# Shaping a nanobody against a hemerythrin domain-containing protein

The starting design is a nanobody (VHH) of 126 residues, modelled on a mostly helical surface of a hemerythrin domain-containing protein from Candidatus Bathyarchaeota archaeon.

Starting nanobody: QVQLQESGGGLVAAGGSLRLSCAASGNIGIFMAVGWYRQAPGKERELVASIIIYGKTNYADSVKGRFTISRDNAKNTVYLAMASLKPEDTAVYYCAAAKRVVSPGGYYKESDYDYWGQGTQVTVSS

Target: MKVINLTKIDPISQFRSEHVKIRDALLDLIDAINKRDAPKALEILSQLNVIVGPHFRWEEESLYPVMERFFGRQYLEYLLSAHDRIVRRAKDLLEILSVKEIKPEQAETLSSIVRNEIIPHTIECDGISLFAEKLSEEEMEKLRNDLERTHKEGVPLLEWAEKIKDEERIRRGLKARALT

In silico complex, binder last:
Amino acid sequence: MKVINLTKIDPISQFRSEHVKIRDALLDLIDAINKRDAPKALEILSQLNVIVGPHFRWEEESLYPVMERFFGRQYLEYLLSAHDRIVRRAKDLLEILSVKEIKPEQAETLSSIVRNEIIPHTIECDGISLFAEKLSEEEMEKLRNDLERTHKEGVPLLEWAEKIKDEERIRRGLKARALT
Amino acid sequence: QVQLQESGGGLVAAGGSLRLSCAASGNIGIFMAVGWYRQAPGKERELVASIIIYGKTNYADSVKGRFTISRDNAKNTVYLAMASLKPEDTAVYYCAAAKRVVSPGGYYKESDYDYWGQGTQVTVSS
């Protein structure tokens, strides 16, 4: 049985618990969209904006670089590209749900986007944690410190995405933008 | 219930600088827009600056280049940095926030703001 330090935050456990919260919010979002309840859908989307921002930032700045030796740069760049697509879809959802009324065909399209394009990334990303037991104590301490910092700063997703649009500063290269 | 509390007002000489703060009781990142309004004696309340959910800012022409709005998510605070202050900047400054979506990338008019602070006085002496 693995010995767990009960006095410290386990960053992998928190990461997985955040995926549970995101999953549940995404399911609630689908339900609100299917009921064509734009105000409720927007409320859930704004809550996701707050939750997912620090979550994506931690993955991009800390988890993905630490996991690169297991998965290689190409796969991690694929995961970063998924983050870009999800941001684009979040912007699309925000614009469409800002209208007065959701039409039935829009509801089908929007709920399909959430179900088929956003939810699958949550599954892929959660699966990276299968390699957590291979991490050194130093690597786990880095993950924990970075998690505390990113979540304390609390930058929402849509603001975070605007901050990192400098494509020459190597978002796909997993380097901290603040060092430029 | 969200509460907004302004601070940082006061008396300042013309040409001086001042920074207003608007602290929110909840997470500031859930608002679609946060704005600073001001009202001088005998005048209608007017927009000074705003910041939307994407982080994009908007300014009244009369303050553009002199004032800067910013958001500090860690402190749940929106700031208005005011530089090169003029006597015509004298007013009560109000922080306001909109939770309802009206235009995610566009303009929010005064009636779109659901939450208002109590106001803080800025007085610029010649």
């Amino acid at each position: 049985m693995k010995v767990i330090n009960l006095t410290k935050i386990d960053p992998i456990s928190q990461f997985r618990s955040e995926h549970v919260k995101i999953r549940d919010a995404l399911l609630d979002l689908i339900d609100a969209i299917n009921k064509r309840d734009a105000p409720k859908a927007l409320e859930i989307l704004s809550q996701l904006n707050v939750i997912v921002g620090p979550h994506f930032r931690w993955e991009e700045e800390s988890l993905y670089p630490v996991m690169e030796r297991f998965f290689g740069r190409q796969y991690l760049e694929y995961l970063l590209s998924a983050h870009d697509r999800i941001v684009r879809r979040a912007k699309d959802l925000l614009e469409i749900l800002s209208v007065k009324e959701i039409k039935p065909e829009q509801a089908e399209t929007l709920s399909s986007i959430v179900r088929n394009e956003i939810i699958p990334h949550t599954i892929e990303c959660d699966g990276i944690s299968l390699f957590a037991e291979k991490l050194s104590e130093e690597e786990m301490e880095k993950l924990r410190n970075d998690l505390e910092r990113t979540h304390k700063e609390g930058v929402p997703l849509l603001e975070w995405a605007e901050k990192i649009k400098d494509e020459e500063r190597i978002r796909r290269g997993l380097k901290a933008r603040a060092l430029t | 219930q969200v509460q907004l509390q302004e601070s940082g007002g006061g008396l300042v000489a013309a040409g001086g600088s001042l920074r207003l703060s608007c602290a929110a009781s909840g997470n500031i990142g859930i608002f679609m827009a946060v704005g600073w309004y001001r009202q001088a004696p005998g005048k209608e309340r007017e927009l000074v600056a705003s910041i939307i959910i994407y982080g994009k800012t908007n300014y009244a022409d009369s303050v553009k280049g002199r004032f800067t709005i910013s958001r500090d998510n860690a402190k749940n605070t929106v700031y208005l940095a005011m530089a090169s202050l003029k006597p015509e900047d004298t007013a009560v400054y109000y922080c306001a926030a909109a939770k309802r979506v009206v235009s995610p990338g566009g303009y929010y008019k005064e009636s779109d703001y659901d939450y208002w602070g109590q106001g803080t006085q800025v007085t610029v002496s010649s």

Residues are numbered sequentially along each chain, without an antibody numbering scheme. Of the nanobody's binding loops, CDR2 lays Ile53 against target Leu94 and Tyr54 against target Lys91 and Leu158, while CDR3 rests Val101 on target Ser98. In the framework, Arg71 forms a salt bridge with target Glu159, and Asn73 sits against target Pro156.

All structures and effects on binding here come from computation, not from measurement. Each variant is built on, and compared with, the best design so far, called the baseline.

## Positions across the binding loops

The first variant has serine in place of Gly29, in CDR1, and the change is predicted to be harmful. Glycine only grazes target Asn49 and Val50, yet with serine the nanobody has no reliably modelled position on the target. Such light contacts do not explain the loss.

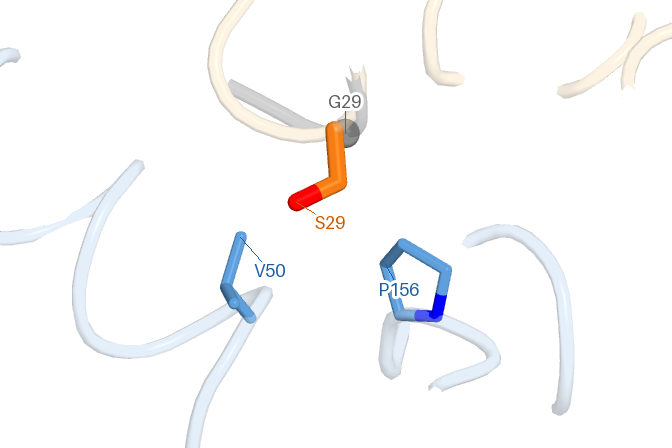
Serine (orange) in place of Gly29 (gray), laid onto the earlier design's pose, with target Val50 and Pro156 in blue. The close-ups each come from a single predicted structure, whose polar contacts are dashed; the description keeps to bonds found in a majority of the models.

Tyrosine in place of Pro104, in CDR3, is expected to hurt. Proline just brushes target Glu95, and the variant cannot be placed with confidence. The large aromatic ring may be hard to accommodate in this part of the loop.

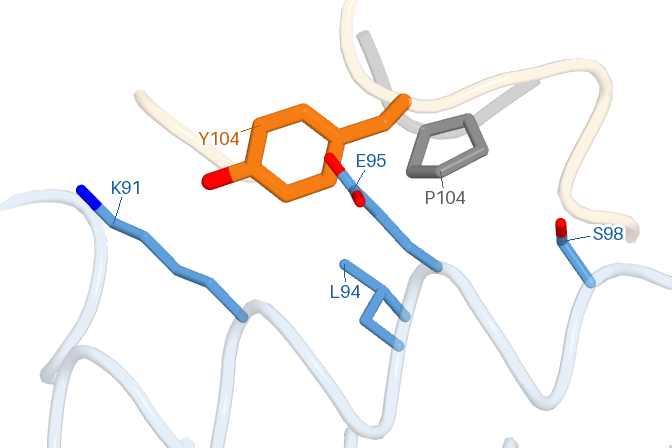
Tyrosine in place of Pro104, with target Lys91, Leu94, Glu95 and Ser98.

With aspartate in place of Gly29, predicted binding is reduced. Glycine's faint contact with target Asn49 and Val50 gives way to an uncertain pose. A short, charged side chain could be costly to strip of water beside a valine, though no dependable structure supports that reading.

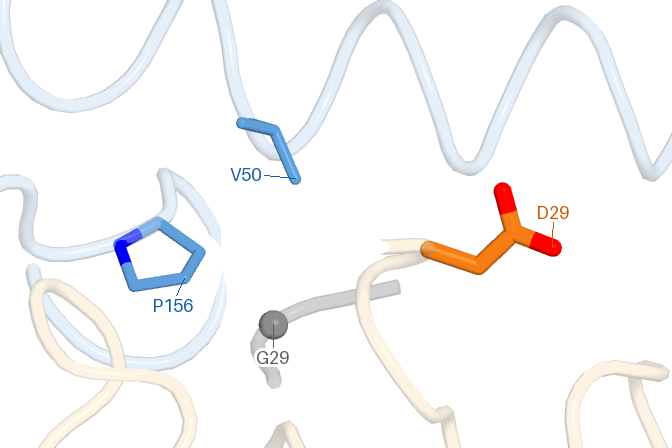
Aspartate in place of Gly29, laid onto the earlier pose, with target Val50 and Pro156.

Leucine in place of Tyr54, in CDR2, is predicted to destabilize the complex. Tyrosine lies against target Lys91 and Leu158, whereas the leucine variant finds no convincing placement. Hydrophobicity alone seems insufficient here, perhaps because a flat ring covers the hydrocarbon parts of these target side chains better.

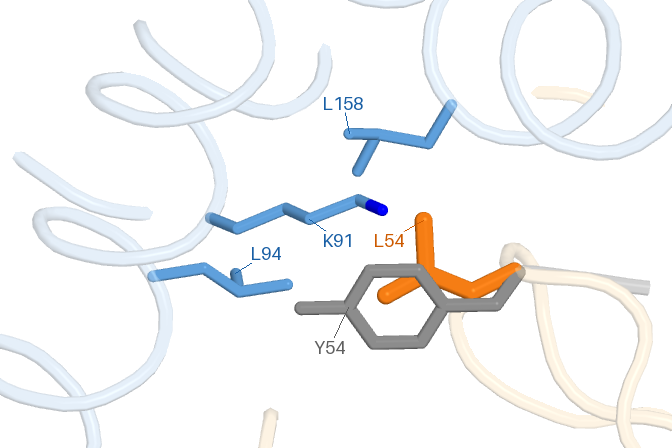
Leucine in place of Tyr54, laid onto the earlier pose, with target Lys91, Leu94 and Leu158.

Alanine in place of Pro104 leaves predicted binding essentially unchanged. The glancing contact with target Glu95 goes, and alanine makes no lasting one of its own. Proline's rigidity thus appears dispensable, which points to bulk as the trouble with tyrosine. The starting design remains the baseline.

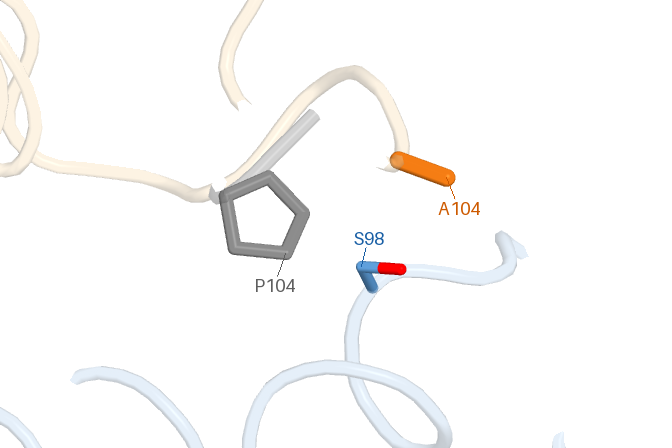
Alanine in place of Pro104, with the old binder laid onto the new pose and target Ser98 drawn.

Tryptophan in place of Val101, in CDR3, is predicted to be very helpful. Valine meets only target Ser98, but tryptophan spreads across target Leu94, Glu95 and Ser98 and hydrogen bonds to the glutamate. Its indole offers both a broad face and an NH donor, which plausibly suits this partly nonpolar, partly polar stretch of helix. Elsewhere, Ile53 gains contact with target Asn49, and Ser103 gains a hydrogen bond to target Glu95. This variant becomes the baseline.

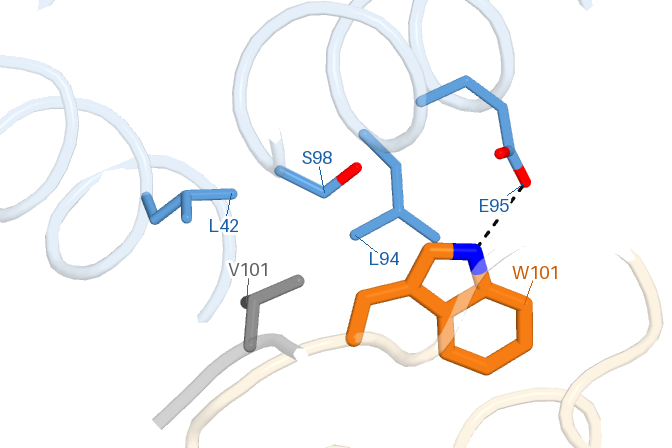
Tryptophan in place of Val101, with target Leu42, Leu94, Glu95 and Ser98.

Valine in place of Gly29 greatly reduces predicted binding. In the baseline, glycine skims target Ser46, Asn49 and Val50; with valine, the pose is unresolved. Branching next to the backbone may restrict the shape of CDR1, although the contacts cannot confirm this.

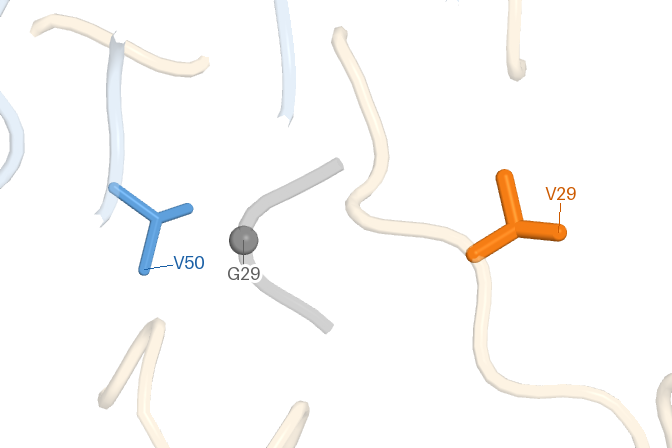
Valine in place of Gly29, laid onto the earlier pose, with target Val50.

## CDR2 and CDR3 around target Leu94 and Glu95

Aspartate in place of Ser103, in CDR3, is expected to hurt badly. Serine's hydrogen bond to target Glu95 disappears, and aspartate finds no steady partner. In CDR2, Ile53 also loses target Asn49, and Tyr54 loses the contact it makes in the baseline with target Leu94. A likely cause is repulsion between the new carboxylate and the target glutamate, with effects that spread beyond one loop.

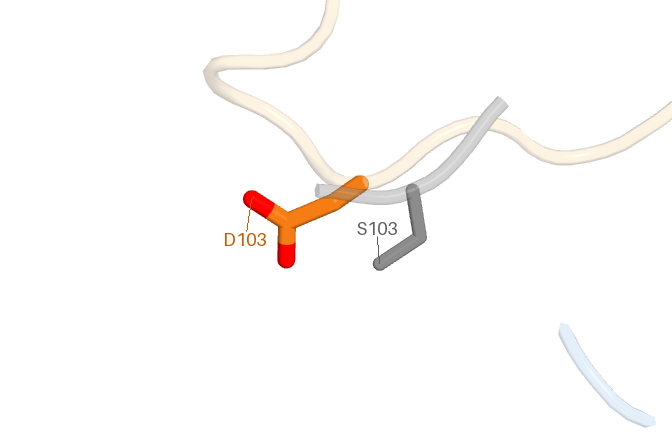
Aspartate in place of Ser103, with the old binder laid onto the new pose and no target residue close enough to draw.

Isoleucine in place of Tyr54 is predicted to destabilize the complex severely. Tyrosine spans target Lys91, Leu94, Leu158 and Glu162, but isoleucine keeps only target Leu158 and Glu162. A new contact between binder Asn27 and target Val50 does not compensate. The ring seems to bridge separate helical segments, a reach that both isoleucine and leucine probably lack.

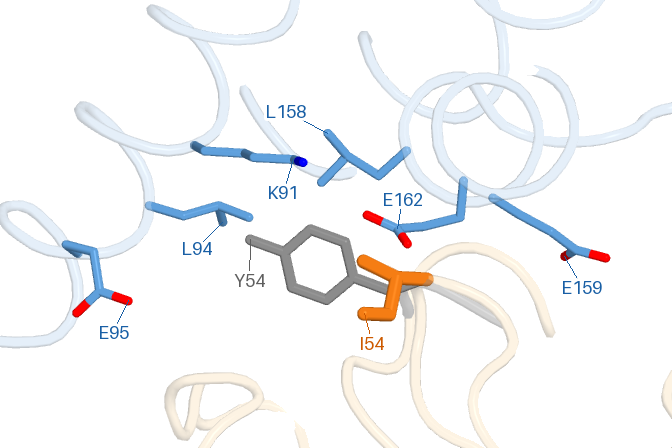
Isoleucine in place of Tyr54, with target Lys91, Leu94, Glu95, Leu158, Glu159 and Glu162.

Glycine in place of Ser103 is predicted to be harmless, with no real gain, so serine stays. The hydrogen bond to target Glu95 dwindles to a light touch. Since that bond can go at little cost, the damage from aspartate more likely comes from the charge it adds than from the hydroxyl it removes.

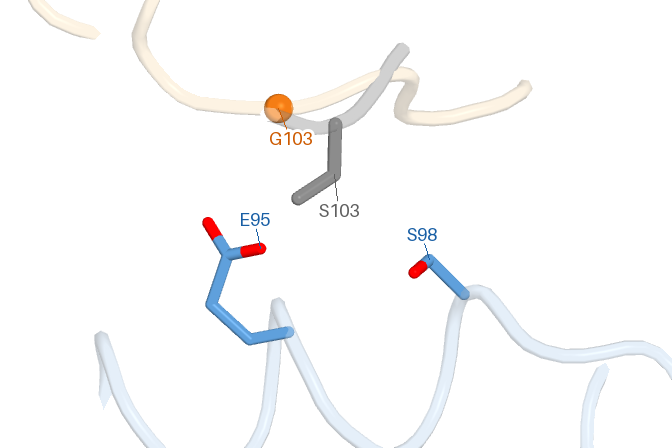
Glycine in place of Ser103, with target Glu95 and Ser98.

With proline in place of Trp101, predicted binding is reduced. Proline keeps target Leu94 and Ser98 and adds target Leu42, but gives up tryptophan's packing and hydrogen bond with target Glu95. Binder Pro104 settles against that glutamate, while Ser103 loses its bond to it and Tyr54 parts from target Leu94. A small ring with no donor apparently replaces only part of what the indole supplies.

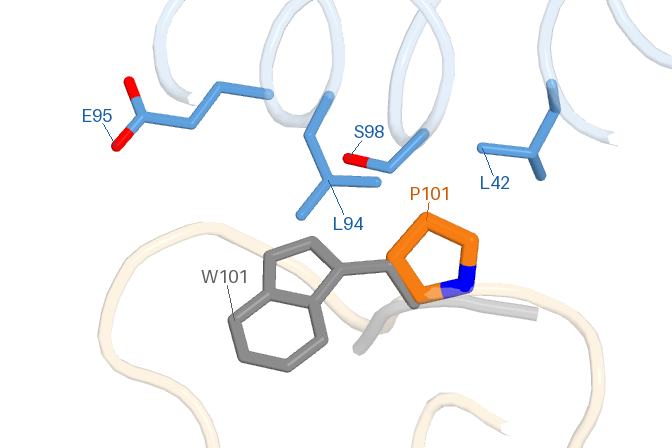
Proline in place of Trp101, with target Leu42, Leu94, Glu95 and Ser98.

## CDR1 and CDR2 around target Asn49 and Val50

Leucine in place of Ile30, in CDR1, is expected to help. Isoleucine makes only marginal contact with target Ser46 and Val50, whereas leucine nestles against target Ser46 and Gln47. The side chains are isomers, so shape is the likely explanation: branching farther from the backbone may let leucine fit the helix surface more closely. The change joins Trp101 in the baseline.

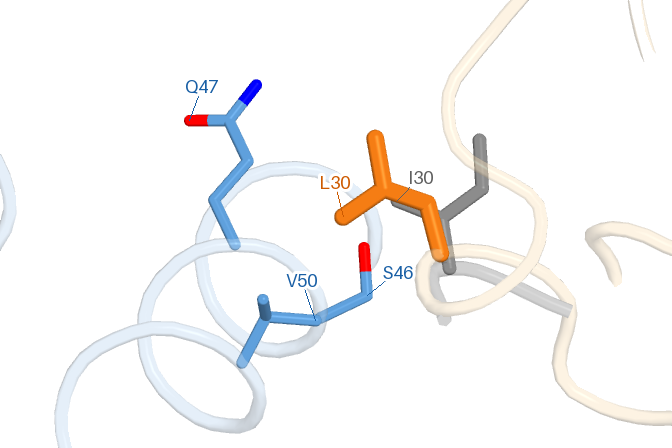
Leucine in place of Ile30, with target Ser46, Gln47 and Val50.

Arginine in place of Gly29 improves predicted binding and is carried forward. Glycine scarcely reaches target Val50, but arginine lies along target Val50 and Pro156 and hydrogen bonds to the backbone of target Gly154. Binder Asn73 trades its contact with target Pro156 for a hydrogen bond to the backbone of target Glu153.

Arginine's long, flexible stem can carry a donor out to this target loop, which serine, aspartate and valine are probably too short to do. Those changes are made on earlier baselines, however, so the comparison is imperfect.

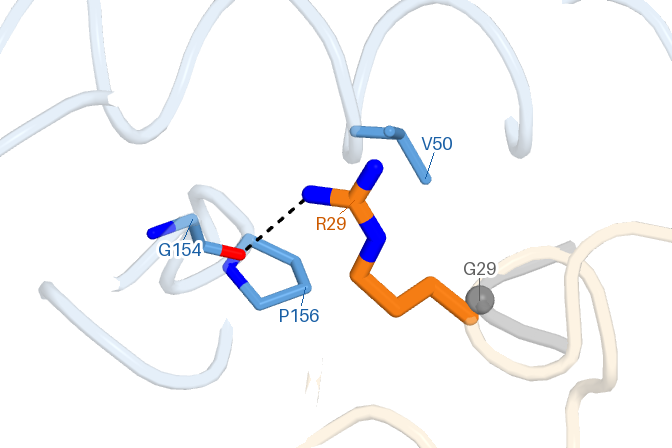
Arginine in place of Gly29, with target Val50, Gly154 and Pro156.

Valine in place of Ile53, in CDR2, is predicted to be very harmful. Isoleucine touches target Asn49 and Leu158, and valine, one carbon smaller, retains only the latter. Other contacts present in this baseline also vanish: Met32 with target Leu42, Tyr54 with target Leu94, and the hydrogen bond from the Gly105 backbone to target Glu95. Isoleucine may act as a wedge that helps seat the surrounding loops.

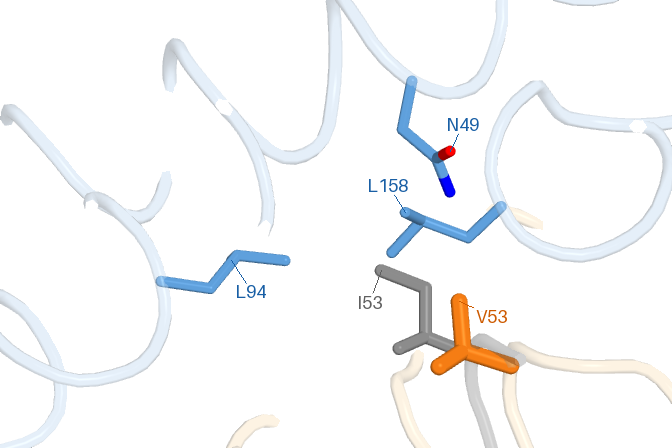
Valine in place of Ile53, with target Asn49, Leu94 and Leu158.

## Farther along CDR3, and the CDR1 edge

Serine in place of Gly105, in CDR3, is predicted to destabilize the complex. Glycine's backbone hydrogen bonds to target Glu95, while serine holds no persistent contact. Glycine allows backbone angles that other residues disfavor, and the loop may need that freedom to present its amide to the glutamate.

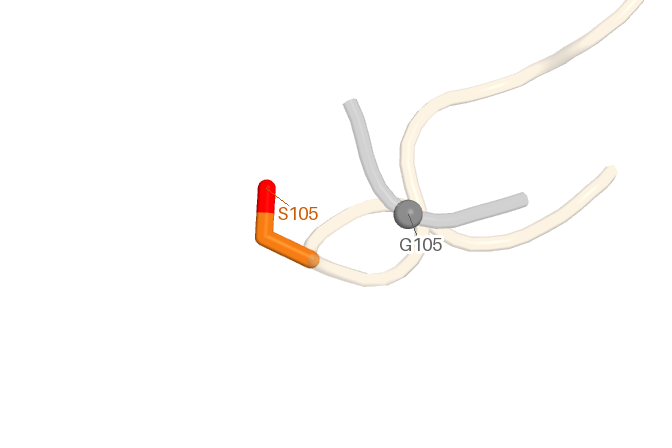
Serine in place of Gly105, with the old binder laid onto the new pose and no target residue near enough to show.

Aspartate in place of Tyr107, also in CDR3, sharply reduces predicted binding. Neither residue consistently touches the target, so direct contacts do not explain the result, but the bond from the Gly105 backbone to target Glu95 is lost. Tyrosine may support the loop's shape, or added negative charge may be unfavorable in a loop that gathers around a glutamate.

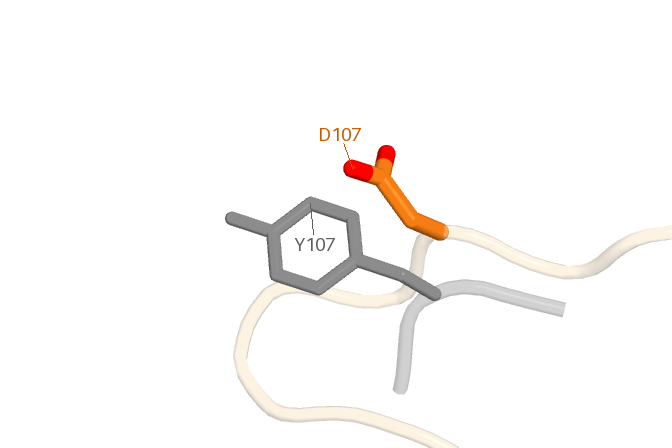
Aspartate in place of Tyr107, with no target residue close enough to draw.

Glutamate in place of Ser111, later in CDR3, is predicted to be harmless, and the baseline stays as it is. Neither side chain engages the target steadily. Negative charge therefore seems tolerable in parts of this loop, depending on where it sits and what it replaces.

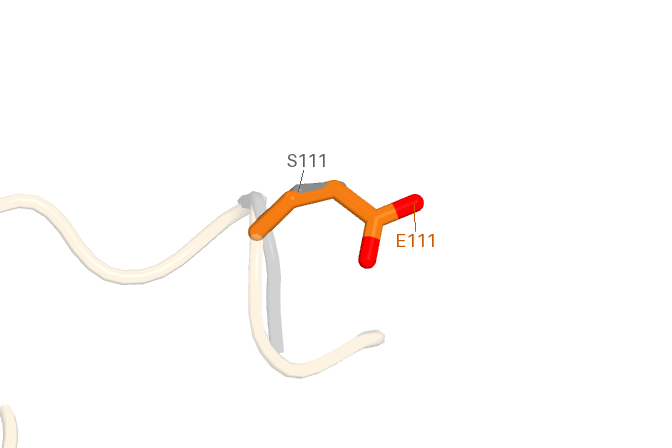
Glutamate in place of Ser111, with no target residue near enough to show.

Histidine in place of Arg29, in CDR1, is expected to hurt greatly. Arginine rests on target Val50 and Pro156 and bonds to the backbone of target Gly154, whereas the histidine variant has no trustworthy pose. Histidine can also donate a hydrogen bond, but its shorter, stiffer side chain presumably cannot cover the same distance.

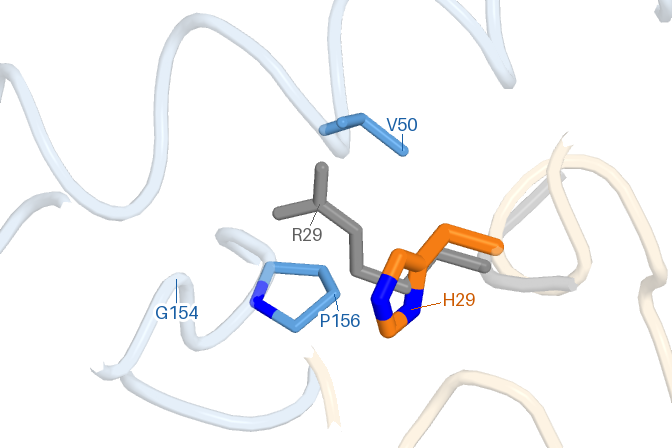
Histidine in place of Arg29, laid onto the earlier pose, with target Val50, Gly154 and Pro156.

## The whole interface

The best design has arginine in place of Gly29, leucine in place of Ile30 and tryptophan in place of Val101. Its predicted binding is greatly improved over the start, and its interface is modelled with confidence.

Final nanobody: QVQLQESGGGLVAAGGSLRLSCAASGNIRLFMAVGWYRQAPGKERELVASIIIYGKTNYADSVKGRFTISRDNAKNTVYLAMASLKPEDTAVYYCAAAKRWVSPGGYYKESDYDYWGQGTQVTVSS

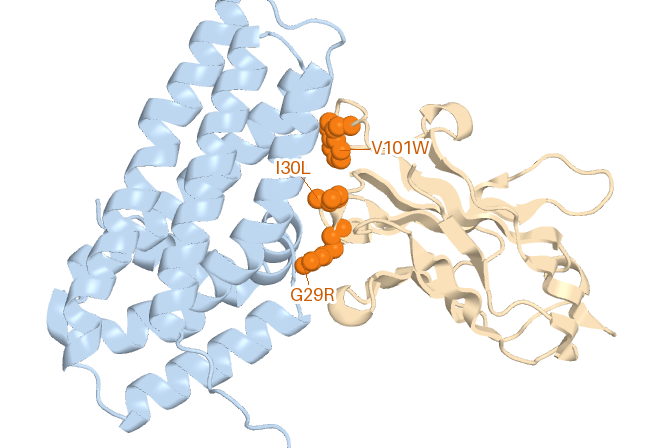
The final complex, with the target pale blue, the binder pale orange and the side chains that differ from the start as orange spheres.

In CDR3, the predictions favor a broad aromatic side chain with a hydrogen bond donor at position 101, covering target Leu94, Glu95 and Ser98, along with glycine at 105 and tyrosine at 107. In CDR2, they favor the full length of Ile53, against target Asn49 and Leu158, and the ring of Tyr54, linking target Lys91 and Leu94 to target Leu158 and Glu162.

In CDR1, they favor a long, flexible donor at 29 that reaches the backbone of target Gly154, and leucine at 30 against target Ser46, Gln47 and Val50. Met32 on target Leu42 and Leu94, the Arg71 salt bridge and Asn73's bonds to the target backbone also belong to the modelled interface, though no variant tests them.

The predictions tolerate glycine at binder position 103, alanine at 104 and glutamate at 111. They argue against serine, aspartate, valine or histidine at 29, smaller side chains at 53, 54 or 101, a bulky ring at 104, serine at 105, and aspartate at 103 or 107.